# Fitting a minibinder to a bacterial extradiol dioxygenase

The target is a bacterial extradiol dioxygenase, possibly one domain of it: MITGVHSLIYSTRPEKDRNFLLNILKLPNVDVGNGRLIFGLPPSEISIHSSTKNNIQEIYFMCEDINHFIKEMAKLKIMCSPIKDQGWGIISKLTLPGGGKISIYQPRHARPPQMKIKTSSKKKAVSKSKNSAIHKK

The starting design is an 84-residue minibinder: SKVKRLLRQLFKAAEEVLKKAKDPETREEAENVLDDIADYLDDDDGFFDDDDESTIYFLEVILEKLEDILEEVKDDDDRRRRER

Computed backbone of the complex, before any changes:
């Protein structure tokens, strides 16, 4: 069964975009070699929309207060489009420092319950990690 | 209105940058900022509400980027005059 989602953002200036995720959004992360960072995300969800084409995937960030978020981005000279209220969310389009764009919105819809990671799973995961390192040696 | 005032400042700054900028890199920066404005205006939701904070923040960021470019243009002019 699936255990998570790994999302990709392609960028012409990936170091600027990684810096945004690291220092402005302050996302947790791990270096998997030579400065390649994988970032953790807050709880996430997926939905299916009707389309005439398959194979279209989009990433939307979510925030608690879109107007506060836009104000903080403006202090940093990061462009966010004026908001649009779509009923299900209040949306802005942020221009990443690398030049690409990503949508961010304040949801007005109900959100699904999170998949739980049990406390015993945290202890088991830490124990497995240490045991795996020991076994390999 | 604050939106109208920001738009006037924005167009004035853009006009001055394009008039005075000689450096191709500086002109490209100005053109990129103007392209961001044009992309926004192509969205047919187009009427600016003067009470919309997100519109004000959008225009203020653009104006600040143009004013930074204007400072670069003025610094280049001053340097070129000294070199002559």
């Amino acid at each position: 069964m699936i255990t998570g989602v790994h999302s990709l953002i392609y960028s012409t200036r990936p170091e600027k975009d990684r810096n945004f995720l690291l220092n402005i959004l302050k996302l947790p992360n791990v270096d998997v070699g030579n400065g390649r960072l994988i970032f953790g995300l807050p709880p996430s969800e997926i939905s299916i929309h009707s389309s005439t084409k398959n194979n279209i995937q989009e990433i939307y960030f979510m925030c608690e207060d879109i107007n506060h978020f836009i104000k903080e981005m403006a202090k940093l000279k990061i462009m966010c489009s004026p908001i649009k209220d779509q009923g299900w969310g209040i949306i802005s389009k942020l221009t990443l420092p690398g030049g690409g764009k990503i949508s961010i919105y304040q949801p007005r819809h109900a959100r699904p319950p999170q998949m739980k990671i049990k406390t015993s799973s945290k202890k088991k995961a830490v124990s497995k990690s240490k045991n795996s390192a020991i076994h390999k040696k | 209105s604050k939106v109208k005032r920001l738009l006037r400042q924005l167009f004035k700054a853009a006009e001055e940058v394009l008039k005075k900028a000689k450096d191709p890199e500086t002109r490209e920066e100005a053109e990129n900022v103007l392209d961001d404005i044009a992309d926004y205006l192509d969205d047919d939701d187009g009427f600016f509400d003067d009470d919309d904070e997100s519109t004000i923040y959008f225009l203020e960021v653009i104006l600040e980027k143009l004013e930074d470019i204007l400072e670069e243009v003025k610094d280049d002019d001053d340097r070129r005059r000294r070199e002559r």

The site on the target includes a helix bearing Ile70, Lys71 and Ala74, a loop from Lys77 to Lys84, and neighbouring strands. It mixes nonpolar side chains, such as Met79 and Pro82, with positively charged lysines. The binder faces it mainly with its second and third helices.

All structures and binding outcomes here are computational estimates, and none has been measured. Each mutant is made from the incumbent, the best design so far, and compared with it. Substitutions are always in the binder.

## 1. Val61→Ala

Val61, in the third helix, rests against the target's Ala74, Lys77 and Met79. What happens when alanine takes its place?

The mutant scores below the incumbent, and no reliable bound structure emerges. Losing two methyl groups may leave this design too loosely packed.

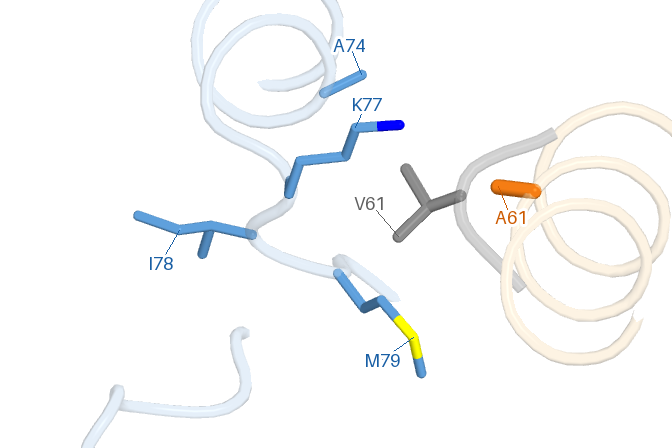
Val61→Ala beside target Ala74, Lys77 and Met79, with the old side chain gray, the new one orange and the target's residues blue. The close-ups each come from a single predicted structure, whose polar contacts are dashed; some don't hold up in repeat predictions, and the text doesn't count them.

## 2. Tyr40→Arg + Asp52→Leu

Tyr40, in the second helix, lies against target Pro82, while the loop residue Asp52 only grazes target Pro82 and Ile83. How do arginine and leucine fare there?

Predicted affinity is lower, and the binder's placement becomes uncertain. Trading an aromatic ring for a positive charge near a lysine-rich surface could be costly, but the two substitutions cannot be judged separately.

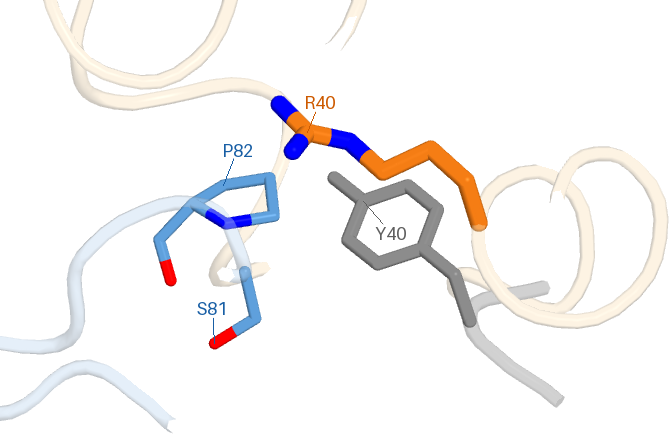
Tyr40→Arg near target Ser81 and Pro82, with the mutant overlaid on the earlier design's pose.

## 3. Asp36→Ala + Val61→Phe

Asp36, in the second helix, touches target Met79, as does Val61. What comes of shrinking the first and enlarging the second?

This pair scores below the incumbent and yields no trustworthy complex. Phenylalanine may crowd the target, or the lost negative charge may matter.

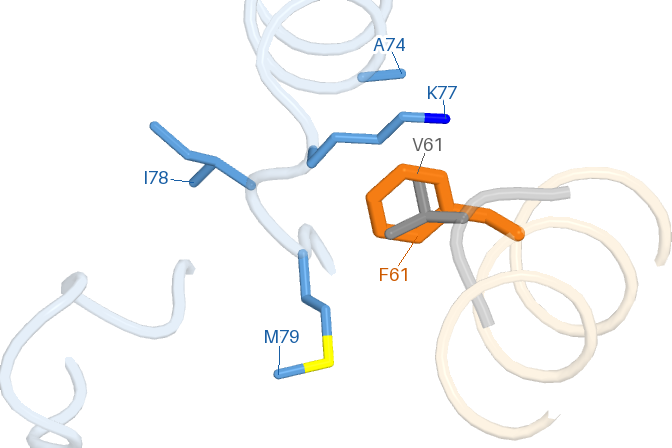
Val61→Phe beside target Ala74, Lys77 and Met79.

## 4. Phe58→Trp

Phe58, in the third helix, covers the target's Met79, Ser81 and Pro82. How does a larger aromatic side chain do?

Tryptophan lowers predicted affinity and leaves the binding mode unresolved. Its double ring may be too wide to lie against this loop.

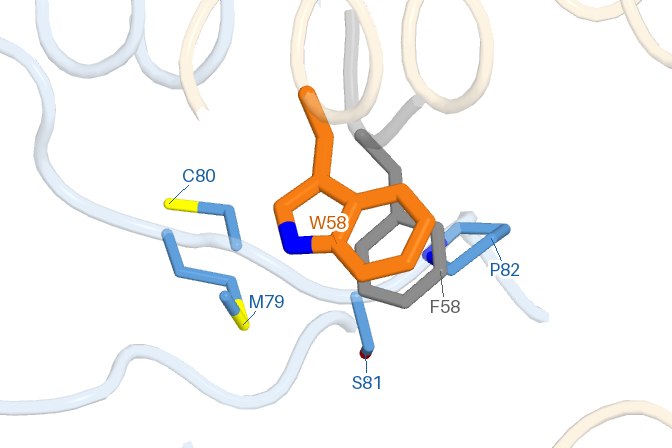
Tryptophan in place of Phe58, overlaid on the earlier pose near target Met79 to Pro82.

## 5. Tyr57→Asp

Tyr57 reaches from the third helix to target Ile70, Lys71 and Ala74. Can a negative charge near that lysine stand in for the ring?

The mutant scores below the incumbent, with no dependable docking. Short, charged aspartate probably cannot replace the ring's broad contact with the target helix.

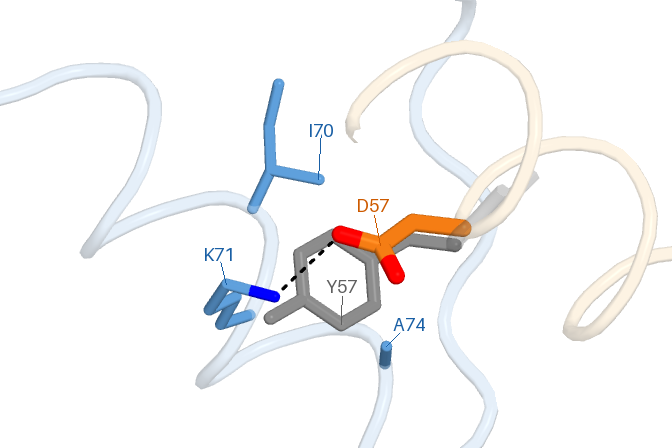
Tyr57→Asp facing target Ile70, Lys71 and Ala74.

## 6. Asp43→Thr + Val61→Ala

Asp43, in the second helix, forms a salt bridge with target Lys84, and Val61 meets target Ala74, Lys77 and Met79. What if threonine and alanine replace them?

Predicted affinity falls, and the model cannot place the binder with confidence. Threonine cannot form a salt bridge, but Val61→Ala already does poorly alone in this design, so threonine's share is unknown.

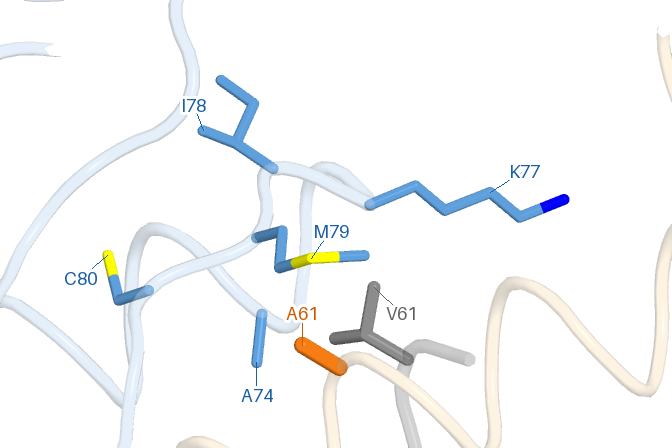
Val61→Ala overlaid on the earlier pose, near target Ala74, Lys77 and Met79.

## 7. Glu64→Lys

Glu64, in the third helix, leans on target Lys77. What does reversing its charge do?

The lysine mutant scores below the incumbent and has no well-defined bound position. Repulsion between the two lysines is a plausible cause.

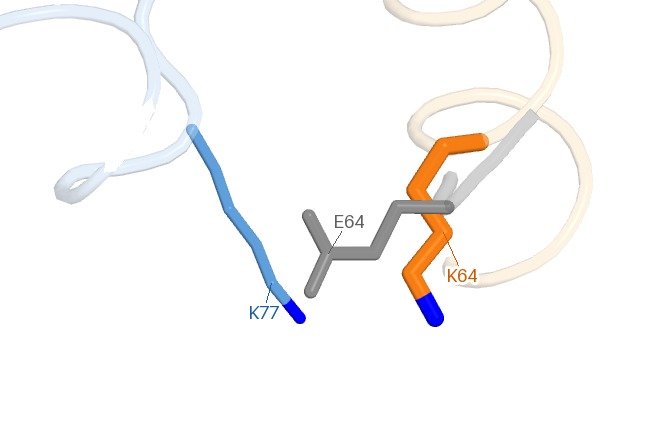
Glu64→Lys next to target Lys77.

## 8. Asp36→Ile

Asp36 is a charged residue touching the target's nonpolar Met79. Is isoleucine a closer match?

Predicted affinity is lower, and the arrangement of the complex is unclear. Target Lys101 is also nearby, so aspartate's charge may be worth more than extra hydrophobic surface.

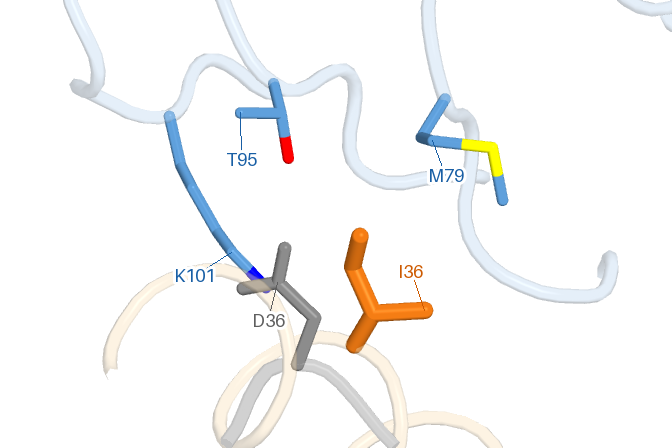
Asp36→Ile near target Met79, Thr95 and Lys101.

## 9. Lys65→Ile

Lys65, in the third helix, just brushes target Lys77 and Met79. How does a branched, nonpolar side chain fare at this edge?

It scores below the incumbent, without a credible bound model. The faint original contacts do not explain the loss.

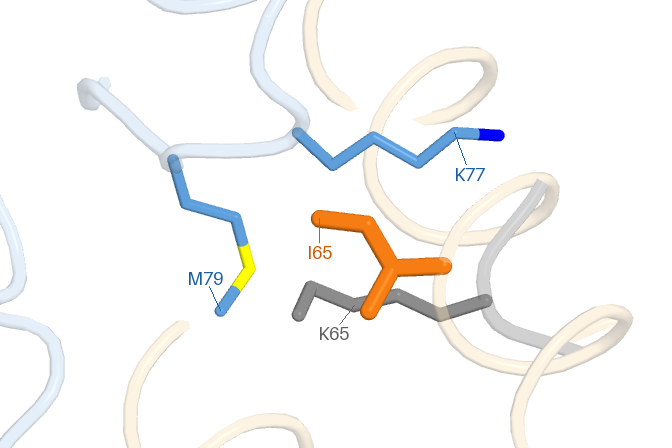
Lys65→Ile beside target Lys77 and Met79.

## 10. Tyr57→Arg

Tyr57 spans target Ile70, Lys71 and Ala74. Can the long side chain of arginine do the same job?

Arginine gives lower predicted affinity and an uncertain orientation. With both charges now disfavored here, the likely common cause is loss of the aromatic surface.

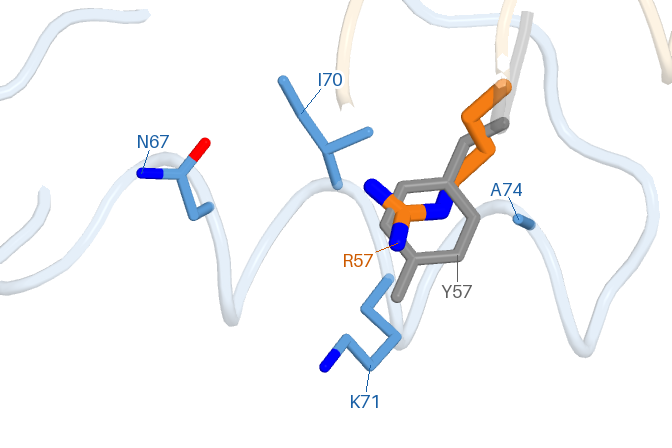
Tyr57→Arg facing target Asn67, Ile70, Lys71 and Ala74.

## 11. Val61→Phe + Lys65→Pro

Val61 sits against target Ala74, Lys77 and Met79, and Lys65, one turn along, skims the last two. What follows from installing phenylalanine and proline?

The mutant scores below the incumbent, and no clear complex forms in the model. Proline tends to disrupt helices and phenylalanine adds bulk, so either could be responsible.

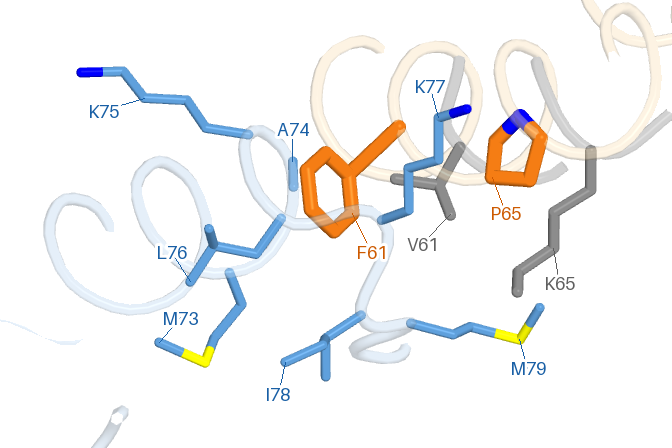
Val61→Phe + Lys65→Pro overlaid on the earlier pose, alongside target Met73 to Met79.

## 12. Ile62→Met

Ile62, in the third helix, contacts target Met79. How does a longer, more flexible side chain compare?

Predicted affinity drops, and the binder's position is left in doubt. Methionine is also nonpolar, so shape is the likelier problem.

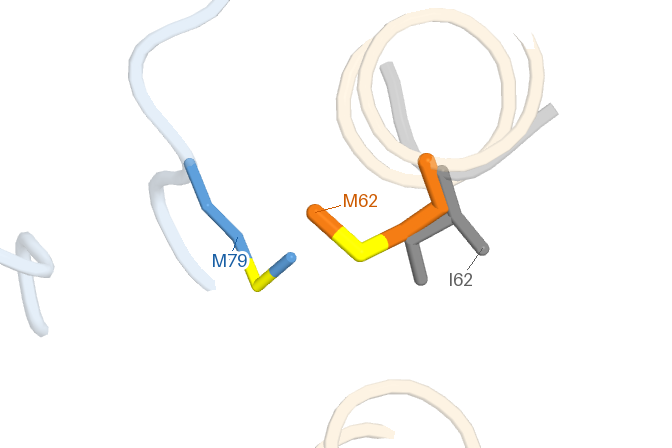
Ile62→Met near target Met79, overlaid on the earlier pose.

## 13. Glu64→Val

Glu64 offers target Lys77 both a contact surface and an opposite charge. What happens with neutral valine?

The mutant scores level with the incumbent, which stays in place. Valine still rests against target Lys77. The negative charge therefore seems dispensable, even though a positive one is disfavored.

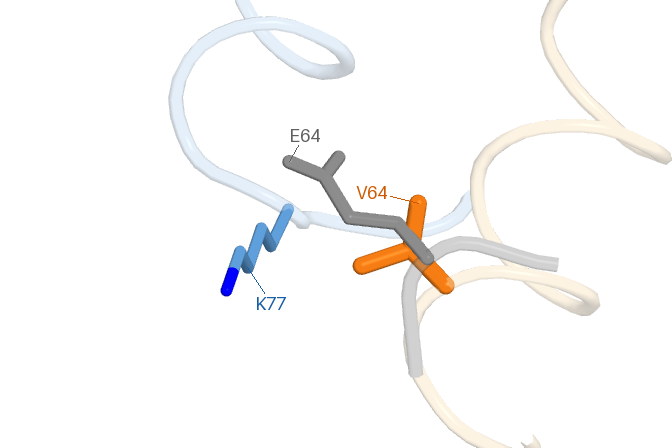
Glu64→Val next to target Lys77.

## 14. Phe58→Tyr

Phe58 lies across target Met79, Ser81 and Pro82. What difference does one added hydroxyl make?

Tyrosine scores below the incumbent and gives no convincing docked structure. Together with the tryptophan result, this suggests little room for extra bulk or polarity on the ring.

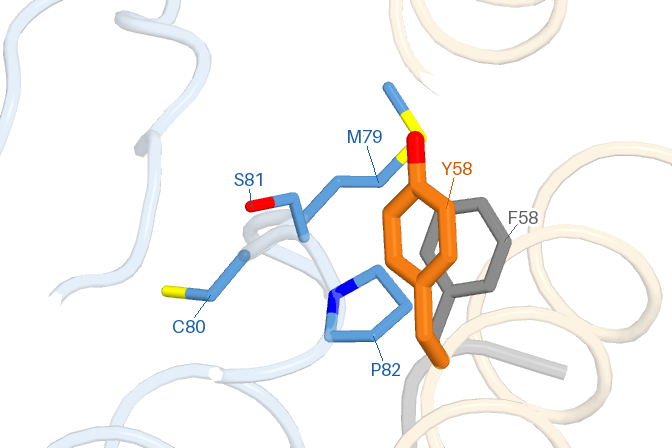
Phe58→Tyr beside target Met79 to Pro82.

## 15. Thr55→Val + Glu64→Gly

In the third helix, Thr55 touches target Pro82 and Glu64 touches target Lys77. How do valine and glycine fare together?

Predicted affinity is higher, and this mutant becomes the incumbent. Val55 keeps the contact with target Pro82, while Gly64 hardly reaches target Lys77. Swapping a hydroxyl for a methyl may suit the nonpolar proline, and glycine may free space, but neither substitution is tested alone.

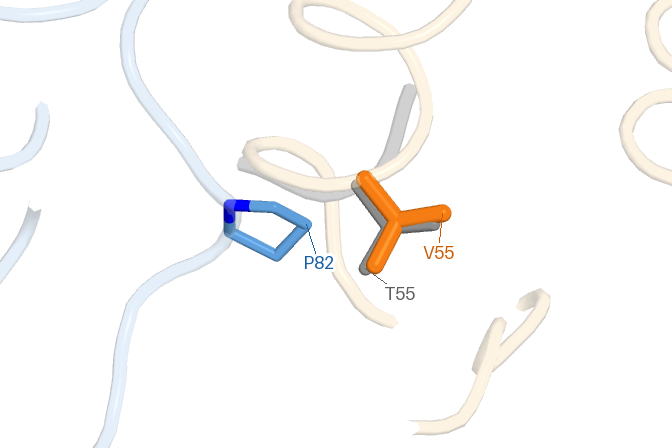
Thr55→Val against target Pro82.

## 16. Val61→Ala

In the design carrying Val55 and Gly64, Val61 still meets target Ala74, Lys77 and Met79. What does alanine do in this setting?

It scores above the incumbent and is carried forward. Ala61 touches the same three residues. Binder Asp68 gains packing against target Lys77, while binder Phe58 loses contact with target Met79 and binder Lys65 loses a hydrogen bond to the target Lys77 backbone.

The same substitution lowers predicted affinity in the starting design, so its effect depends on the surrounding sequence. Perhaps Val55 and Gly64 let the helix settle in a way that suits a smaller residue.

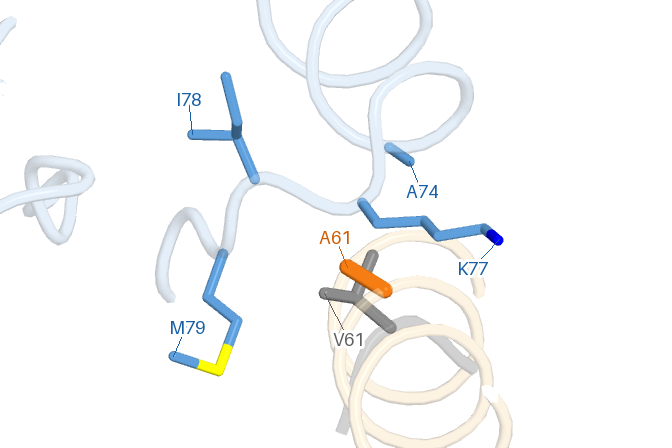
Val61→Ala beside target Ala74, Lys77 and Met79.

## 17. Ala61→Ile

Ala61 now faces target Ala74, Lys77 and Met79 with a single methyl group. What happens when isoleucine replaces it?

The mutant scores far below the incumbent, and the bound structure is no longer reliable. In this background alanine outdoes both valine and isoleucine, which suggests a tight space.

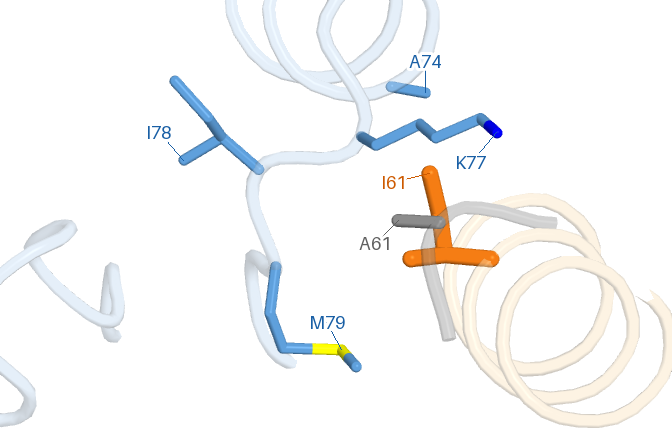
Ala61→Ile beside target Ala74, Lys77 and Met79.

## 18. Ile62→Ala

Ile62, next to Ala61, presses on target Met79. How does alanine do here?

Predicted affinity is much higher, and the substitution is kept. Ala62 still touches target Met79, and binder Ile37 now joins it. Binder Tyr40 leaves target Pro82 to pack against target Lys93 and hydrogen-bond to its backbone. Binder Tyr57 loses contact with target Ala74, and binder Phe58 with target Ser81.

Removing bulk probably lets the second helix engage the target more closely, which would also fit the poor result with methionine.

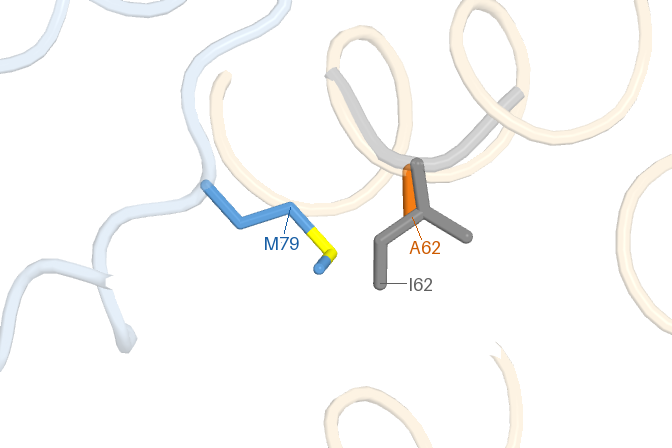
Ile62→Ala against target Met79.

## What this target wants from a binder

The best design carries Thr55→Val + Val61→Ala + Ile62→Ala + Glu64→Gly. It scores far above the starting design, and its interface is predicted with confidence. Its sequence is: SKVKRLLRQLFKAAEEVLKKAKDPETREEAENVLDDIADYLDDDDGFFDDDDESVIYFLEAALGKLEDILEEVKDDDDRRRRER

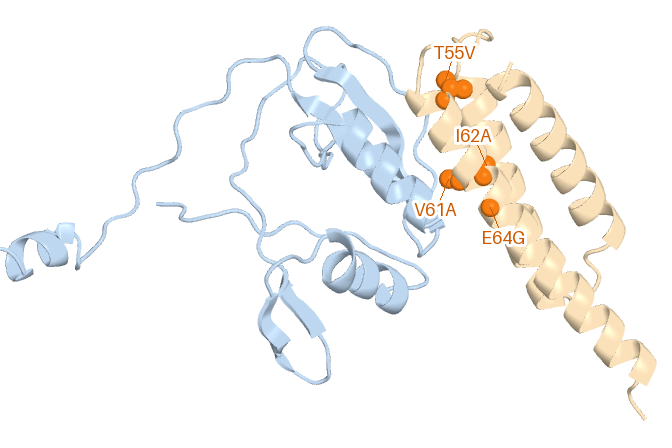
The whole final complex, with the target pale blue, the binder pale orange and the side chains that differ from the start as orange spheres.

The predictions favor a close, nonpolar fit around the target's Met79 and Pro82. Binder Ile37, Phe58, Ala61 and Ala62 surround the methionine, while Ser54, Val55 and Phe58 meet the proline. Alanine is preferred at binder positions 61 and 62, at least once Val55 and Gly64 are present.

Aromatic rings broaden the interface. Binder Tyr57 covers target Ile70 and Lys71. Binder Tyr40 packs against target Ser81, Lys93 and Lys101, and hydrogen-bonds to target Lys93 and Thr95.

Polar residues complete it. Binder Asp36, Asp43 and Asp68 form modelled salt bridges with target Lys101, Lys93 and Lys77 respectively, and binder Ser54 hydrogen-bonds to the backbone of target Ile83.

On the binder, the predictions argue against bulky residues at 61 and 62, tryptophan or tyrosine at 58, aspartate or arginine at 57, lysine at 64, and isoleucine at 36 or 65. Most of these are tested only in the starting design, and position 61 shows that a preference can reverse when other residues change.